Designing a minibinder for Glyoxalase domain-containing protein 5

The target is Glyoxalase domain-containing protein 5, with this sequence: MTHSGITIKRLDHLVLTVADVAKTVQFYTNVLGMEEVTFKSTRKALKFGEQKINLHEAGKEFEPKANVPTPGSADICLIAHNHSIEDIINYLKACGVSIEEGPVERTGALGAIQSVYFRDPDKNLIEVSIY

The binder is a helical miniprotein of 77 residues, which starts as: MSEEELVEEIVEELEKKGRTYQARAIRKMAKAFEEGEDEKEALSFFRFLKKLQKNNKKLAKYLKILIKRFEKKKKKQ

The two are predicted to dock like this:
Amino acid sequence: MTHSGITIKRLDHLVLTVADVAKTVQFYTNVLGMEEVTFKSTRKALKFGEQKINLHEAGKEFEPKANVPTPGSADICLIAHNHSIEDIINYLKACGVSIEEGPVERTGALGAIQSVYFRDPDKNLIEVSIY
Amino acid sequence: MSEEELVEEIVEELEKKGRTYQARAIRKMAKAFEEGEDEKEALSFFRFLKKLQKNNKKLAKYLKILIKRFEKKKKKQ
Repeated sequence: MTHSGITIKRLDHLVLTVADVAKTVQFYTNVLGMEEVTFKSTRKALKFGEQKINLHEAGKEFEPKANVPTPGSADICLIAHNHSIEDIINYLKACGVSIEEGPVERTGALGAIQSVYFRDPDKNLIEVSIY
Repeated sequence: MSEEELVEEIVEELEKKGRTYQARAIRKMAKAFEEGEDEKEALSFFRFLKKLQKNNKKLAKYLKILIKRFEKKKKKQ
């Protein structure tokens, strides 16, 4: 591997632009067990592990922002901890969350994963996987 | 109180806290437990309730009742 002037350690956070912050917070905290946090007095984020997802309301994005901030444009994979894929699927169904695909095997960053796919309130594609 | 009344109290508490997806999950999984005999579904429900009961005495009580009933039902079979 050739060197660069920069070495990236990890993803710290990403930003989602959403139609309704309260609905997104409800979904991610209830269904995915993320922690709602407030920062800079009014801004919302969803914390999990050593990462977070910051939330911008569509049309009221904080600067600097994505060039074309768009609800529903994200496709993210989240690794679940201490669950079987069957338990994840059963819980999603019980919450009334439709399963778009899964269980299926995919390739994660560290090797094979088992995955289930579904949509959040803005129809972002959410993959929840286990190694 | 009946198990159905306990479930509805739990659901109402969750809804008051804005835990609508969890309330829906409890109601649906409780109904499936009452209608089914699938051991895997029952165990999945128990694992779910164990995770939720940490700060909820009604959930802990409900889980204990369900486990006793499930074990008694299996002994008769």

The site is mostly helical, running over target residues Q26 to V31 and D87 to C95, with H83 in a nearby loop. All structures and effects on binding described here are computed, not measured. Each mutant is made from the running best, initially the starting design, and compared with it. Substitutions are always in the binder and carry forward only where stated.

Problem: Binder A25, in helix 2, rests against target Y91, A94 and C95, with a backbone hydrogen bond to A94. What does A25M do to binding?

Solution: It greatly weakens predicted binding. No reliable bound arrangement emerges, perhaps because a space that fits alanine's methyl group cannot take a long side chain.

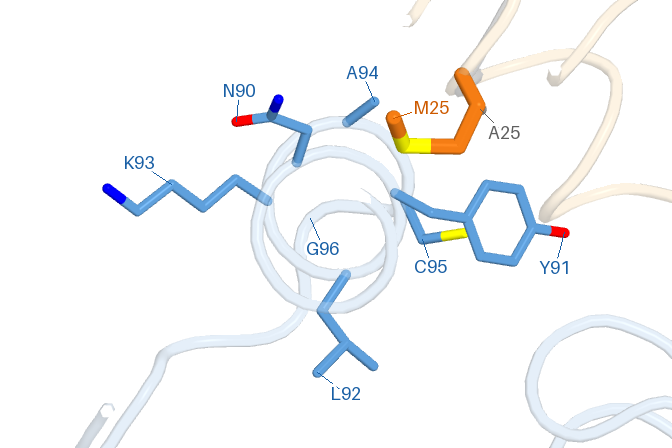
A25M overlaid on the earlier pose, with the old side chain gray, the new one orange and target residues N90 to G96 blue. The close-ups each come from a single predicted structure, whose polar contacts are dashed; the text goes by what most predictions agree on, which may be fewer bonds.

Problem: Binder Y21, in helix 2, touches target Q26, F27, N30, V31 and C95, and its backbone hydrogen-bonds to N30. Does Y21P weaken the interaction?

Solution: Yes, the predicted interaction is far weaker, and the binder's placement becomes uncertain. Proline lacks both the aromatic ring and a backbone NH, and either loss could matter.

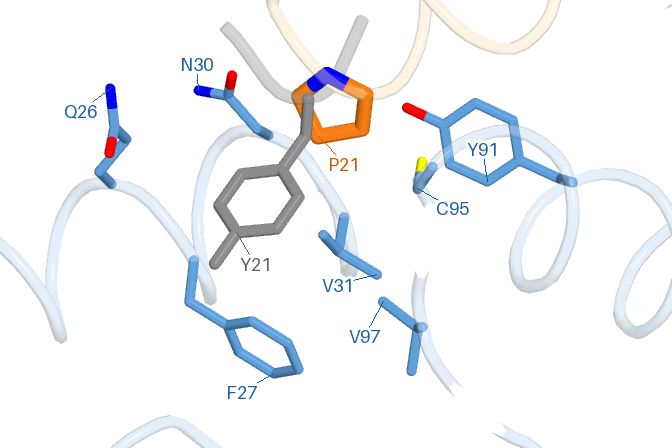
Y21P overlaid on the earlier pose, near target F27, N30, V31 and C95.

Problem: How would binding shift if that tyrosine, lying between target F27, V31 and C95, took on Y21M?

Solution: It would probably stay about the same, by prediction, and the tyrosine is kept. Methionine retains its contacts except with target Q26, while some other binder contacts shift. A long nonpolar side chain seems able to replace the ring.

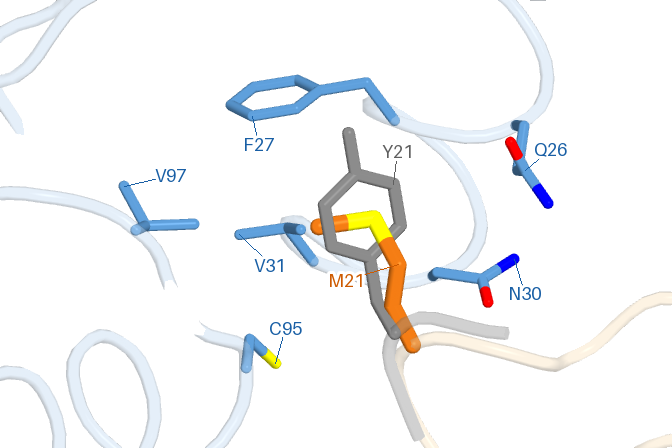
Y21M beside target Q26, F27, N30, V31 and C95.

Problem: Binder N55 sits in a loop with no lasting target contact. Suppose N55R is introduced: what happens to binding?

Solution: Predicted binding stays put, and the substitution is dropped. Arginine finds no steady partner either, so the position probably lies outside the interface.

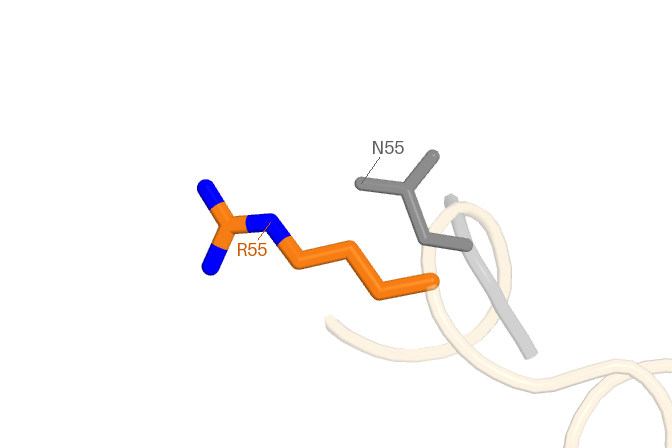
N55R, with no target residue close enough to draw.

Problem: Binder A25 nestles against target Y91, A94 and C95. What does A25E do to binding?

Solution: It sharply weakens modelled binding, leaving no well-defined complex. Burying a charge is costly, but uncharged methionine fares badly too, so size is the likelier shared cause.

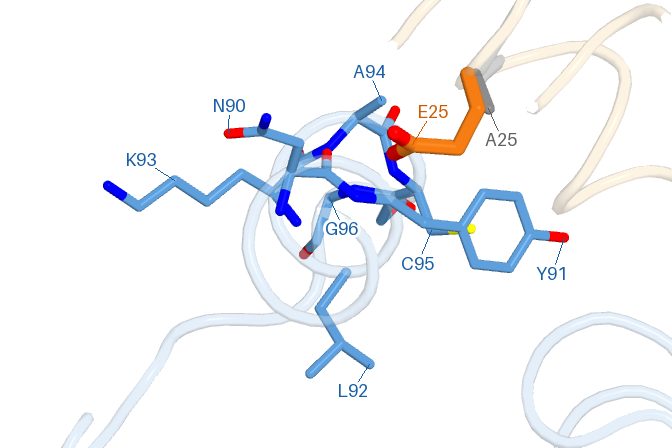
A25E overlaid on the earlier pose, near target Y91, A94 and C95.

Problem: Binder Y21 covers the patch around target F27, V31 and C95. Does Y21R weaken the interaction?

Solution: Yes, severely in the prediction, which gives no dependable placement. Arginine is long, like methionine, but its charge probably suits this largely nonpolar patch poorly.

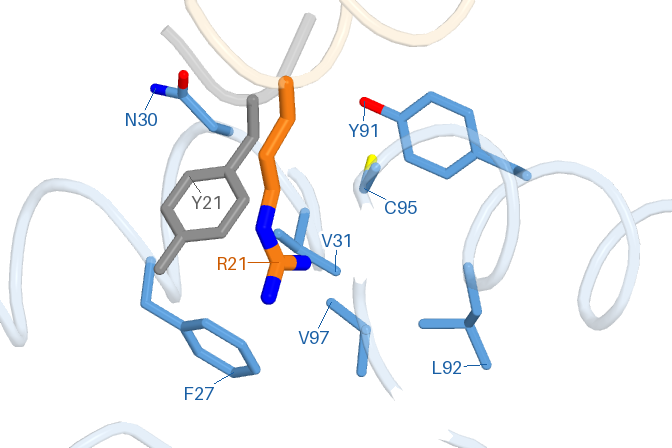
Y21R overlaid on the earlier pose, near target F27, V31, Y91 and C95.

Problem: Binder G18, in a loop, hydrogen-bonds through its backbone to target Q26. How would binding shift with G18N?

Solution: It is predicted to strengthen, and this mutant becomes the running best. Asparagine keeps the backbone bond and adds a side-chain hydrogen bond to Q26. Amides can both donate and accept, which likely makes them good partners here.

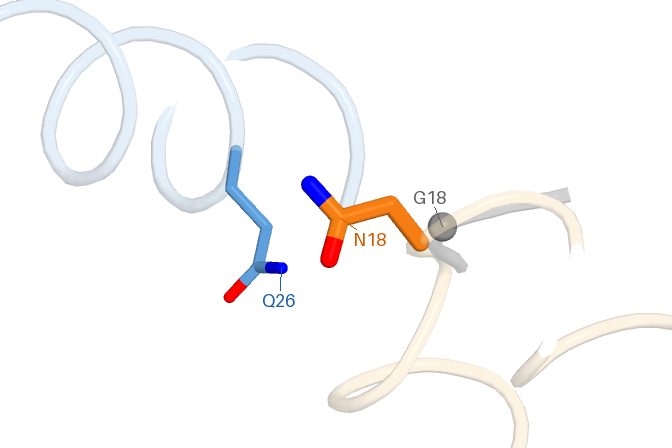
G18N beside target Q26.

Problem: Binder loop residue R19 leans on target N30, and binder R47, in helix 3, forms a salt bridge with target D87. What happens if R19M/R47N is introduced?

Solution: Predicted binding falls steeply, with no trustworthy bound structure. Losing the salt bridge may contribute, but neither substitution can be blamed alone.

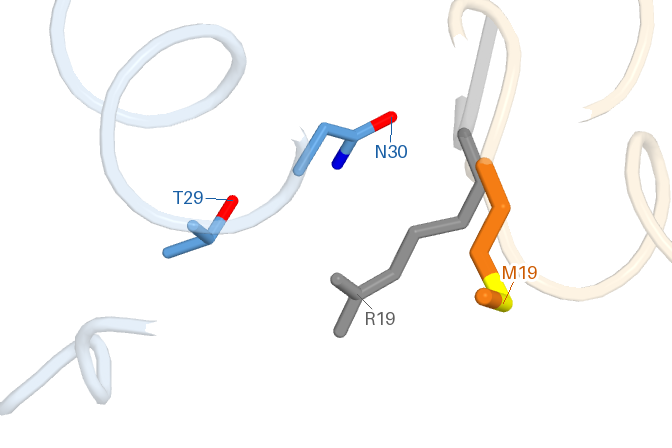
R19M beside target T29 and N30.

Problem: Binder S44, in helix 3, hydrogen-bonds to target D87. What does S44L do to binding?

Solution: It weakens computed binding. Leucine touches D87 but cannot hydrogen-bond to its carboxylate, probably a poor trade. Binder A25 also loses its packing against target Y91, as does binder K51 against target H83.

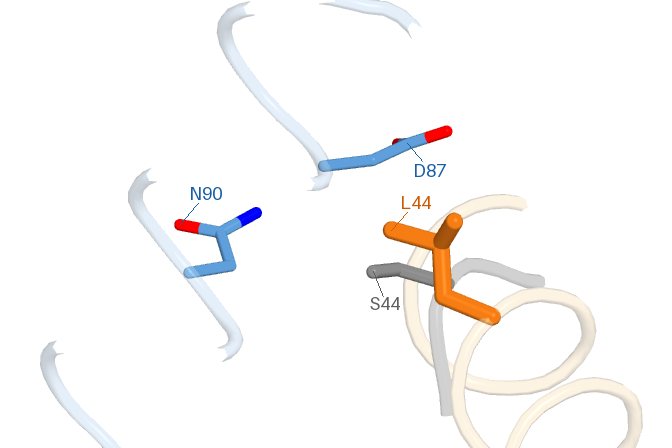
S44L beside target D87 and N90.

Problem: Does S44N, a polar replacement for the serine bonded to target D87, weaken the interaction?

Solution: Yes, the modelled interaction weakens. Asparagine makes no lasting target contact, and other contacts rearrange. Polarity alone seems insufficient: serine's short hydroxyl may have the geometry that both larger residues lack.

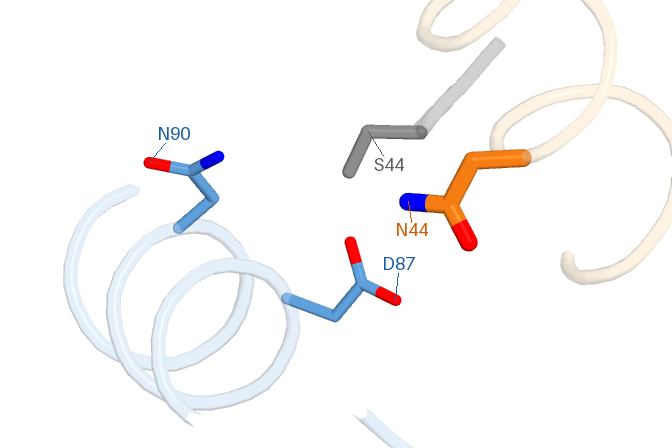
S44N beside target D87 and N90.

Problem: With G18N in place, binder Y21 touches target V97 as well as its earlier partners. How would binding shift with Y21R in this setting?

Solution: It is expected to weaken greatly. Again the binder has no clear position, consistent with a charge being unwelcome on this patch.

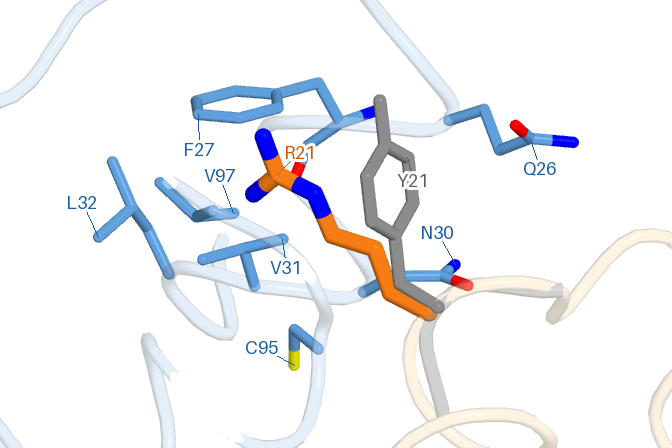
Y21R overlaid on the earlier pose, near target F27, V31, C95 and V97.

Problem: Suppose Y21H puts a different ring where the binder's tyrosine meets target F27, V31, C95 and V97. What happens to binding?

Solution: Predicted binding drops sharply, and no convincing complex forms. Histidine is smaller and more polar, suggesting that nonpolar bulk matters more than aromaticity.

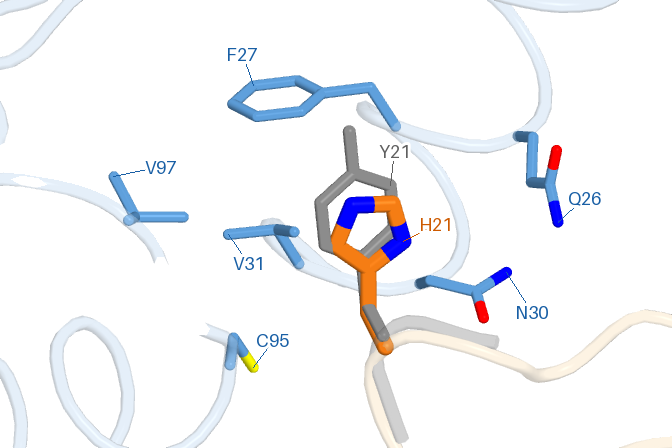
Y21H beside target F27, N30, V31, C95 and V97.

Problem: Binder T20, at the start of helix 2, hydrogen-bonds to target Q26 and, through its backbone, N30. Binder K51, in helix 3, touches and hydrogen-bonds to target H83. What does T20P/K51R do to binding?

Solution: It strengthens predicted binding, and both substitutions join the running best. P20 rests against target Q26, R51 forms a salt bridge with target D87, and the backbone bond of binder N18 moves from target Q26 to N30. Proline often suits a helix's first turn and arginine pairs well with aspartate, so either or both could be responsible.

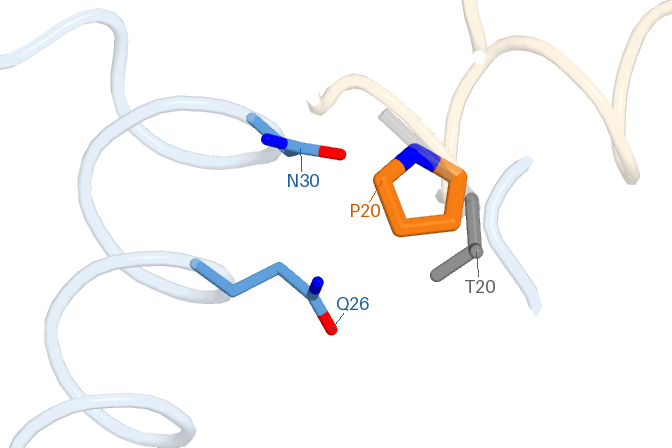
T20P beside target Q26 and N30.

Problem: Binder N18 now hydrogen-bonds to target Q26 by its side chain and to N30 by its backbone. Does the reversion N18G weaken the interaction?

Solution: Yes, the computed interaction weakens. Glycine keeps the bond to N30 but loses Q26, supporting the idea that the amide itself helps.

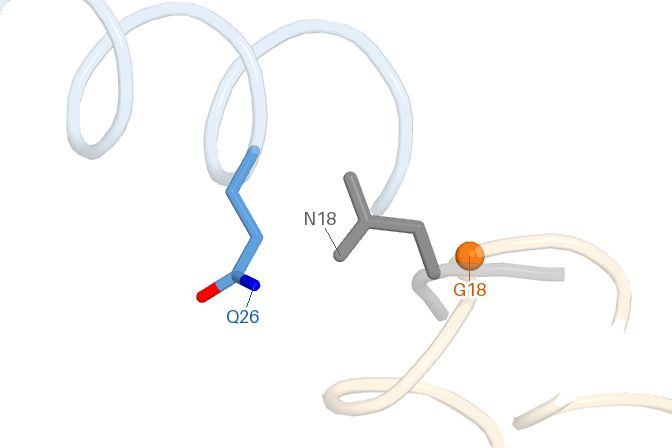
N18G beside target Q26.

Problem: Binder P20 lies against target Q26, and binder R51 pairs with target D87. How would binding shift with P20H/R51K?

Solution: It is predicted to weaken greatly. H20 still touches Q26 and adds a backbone bond to target N30, while K51 returns to target H83. The salt bridge disappears, as do the side-chain bonds from binder N18 to target Q26 and binder K28 to target K93. These losses may explain the drop, though the substitutions cannot be separated.

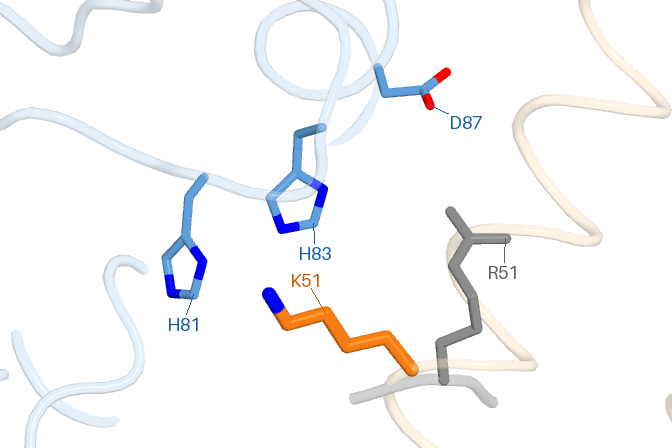
R51K beside target H81, H83 and D87.

Problem: Binder F70, in helix 4, makes no persistent contact with the target. What happens if F70L is introduced?

Solution: Predicted binding increases, and F70L enters the running best. Leucine has no steady target contact either, so the contacts do not explain the gain.

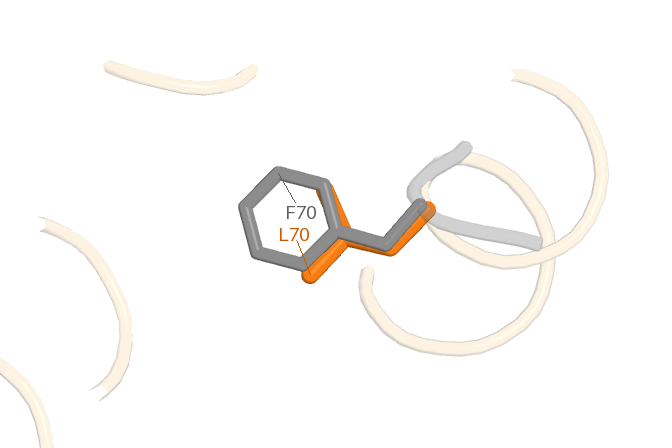
F70L, with no target residue close enough to draw.

Problem: Binder Y21 now touches target Q26, F27, N30 and V31, keeping its backbone bond to N30. What does Y21T do to binding?

Solution: It greatly weakens modelled binding. Threonine holds the backbone bond and touches target N30 and C95, but loses Q26, F27 and V31. It is probably too short to cover the patch.

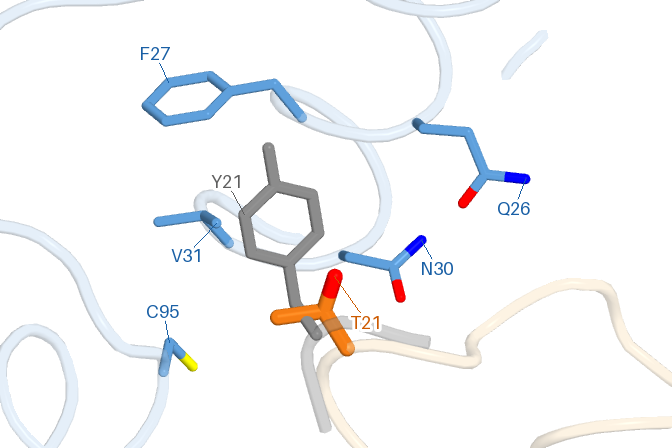
Y21T beside target Q26, F27, N30, V31 and C95.

Problem: Binder M29, in helix 2, lies against target A94. Does M29W weaken the interaction?

Solution: Yes, the predicted interaction is far weaker, with no reliable bound arrangement. Tryptophan's rigid rings may not fit where flexible methionine does.

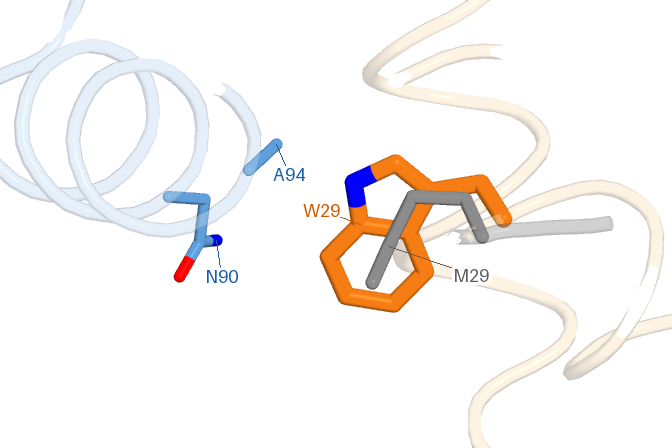
M29W beside target N90 and A94.

The overall best design carries G18N/T20P/K51R/F70L and is predicted to bind far better than the start, with a confidently modelled interface. Its sequence is: MSEEELVEEIVEELEKKNRPYQARAIRKMAKAFEEGEDEKEALSFFRFLKRLQKNNKKLAKYLKILIKRLEKKKKKQ

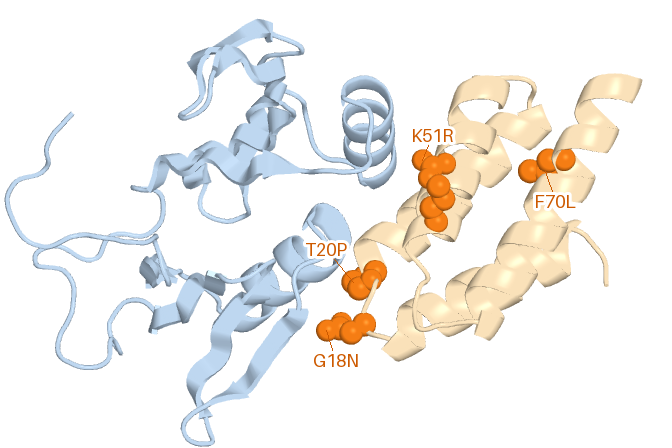
The whole final complex, with the target pale blue, the binder pale orange and the side chains changed from the start as orange spheres.

The predictions favor a binder whose helix 2 fits closely against the target's nonpolar surface. Binder position 21 needs a large, uncharged side chain reaching target F27 and V31: tyrosine or methionine serves, while proline, arginine, histidine and threonine do not. Against target A94, binder position 25 does best as a small alanine rather than methionine or glutamate, and position 29 as methionine rather than tryptophan. Binder F45, F48 and L52 cover target Y91 in the final model, though no mutant tests them.

Around this core, the predictions favor well-matched polar partners: binder N18 for target Q26, and binder S44, rather than leucine or asparagine, for target D87. Binder P20 against target Q26 and binder R51 bridging to target D87 are favored as a pair, and R19M/R47N is a combination to avoid. Leucine is also preferred to phenylalanine at binder position 70, away from the interface, for reasons the contacts leave open.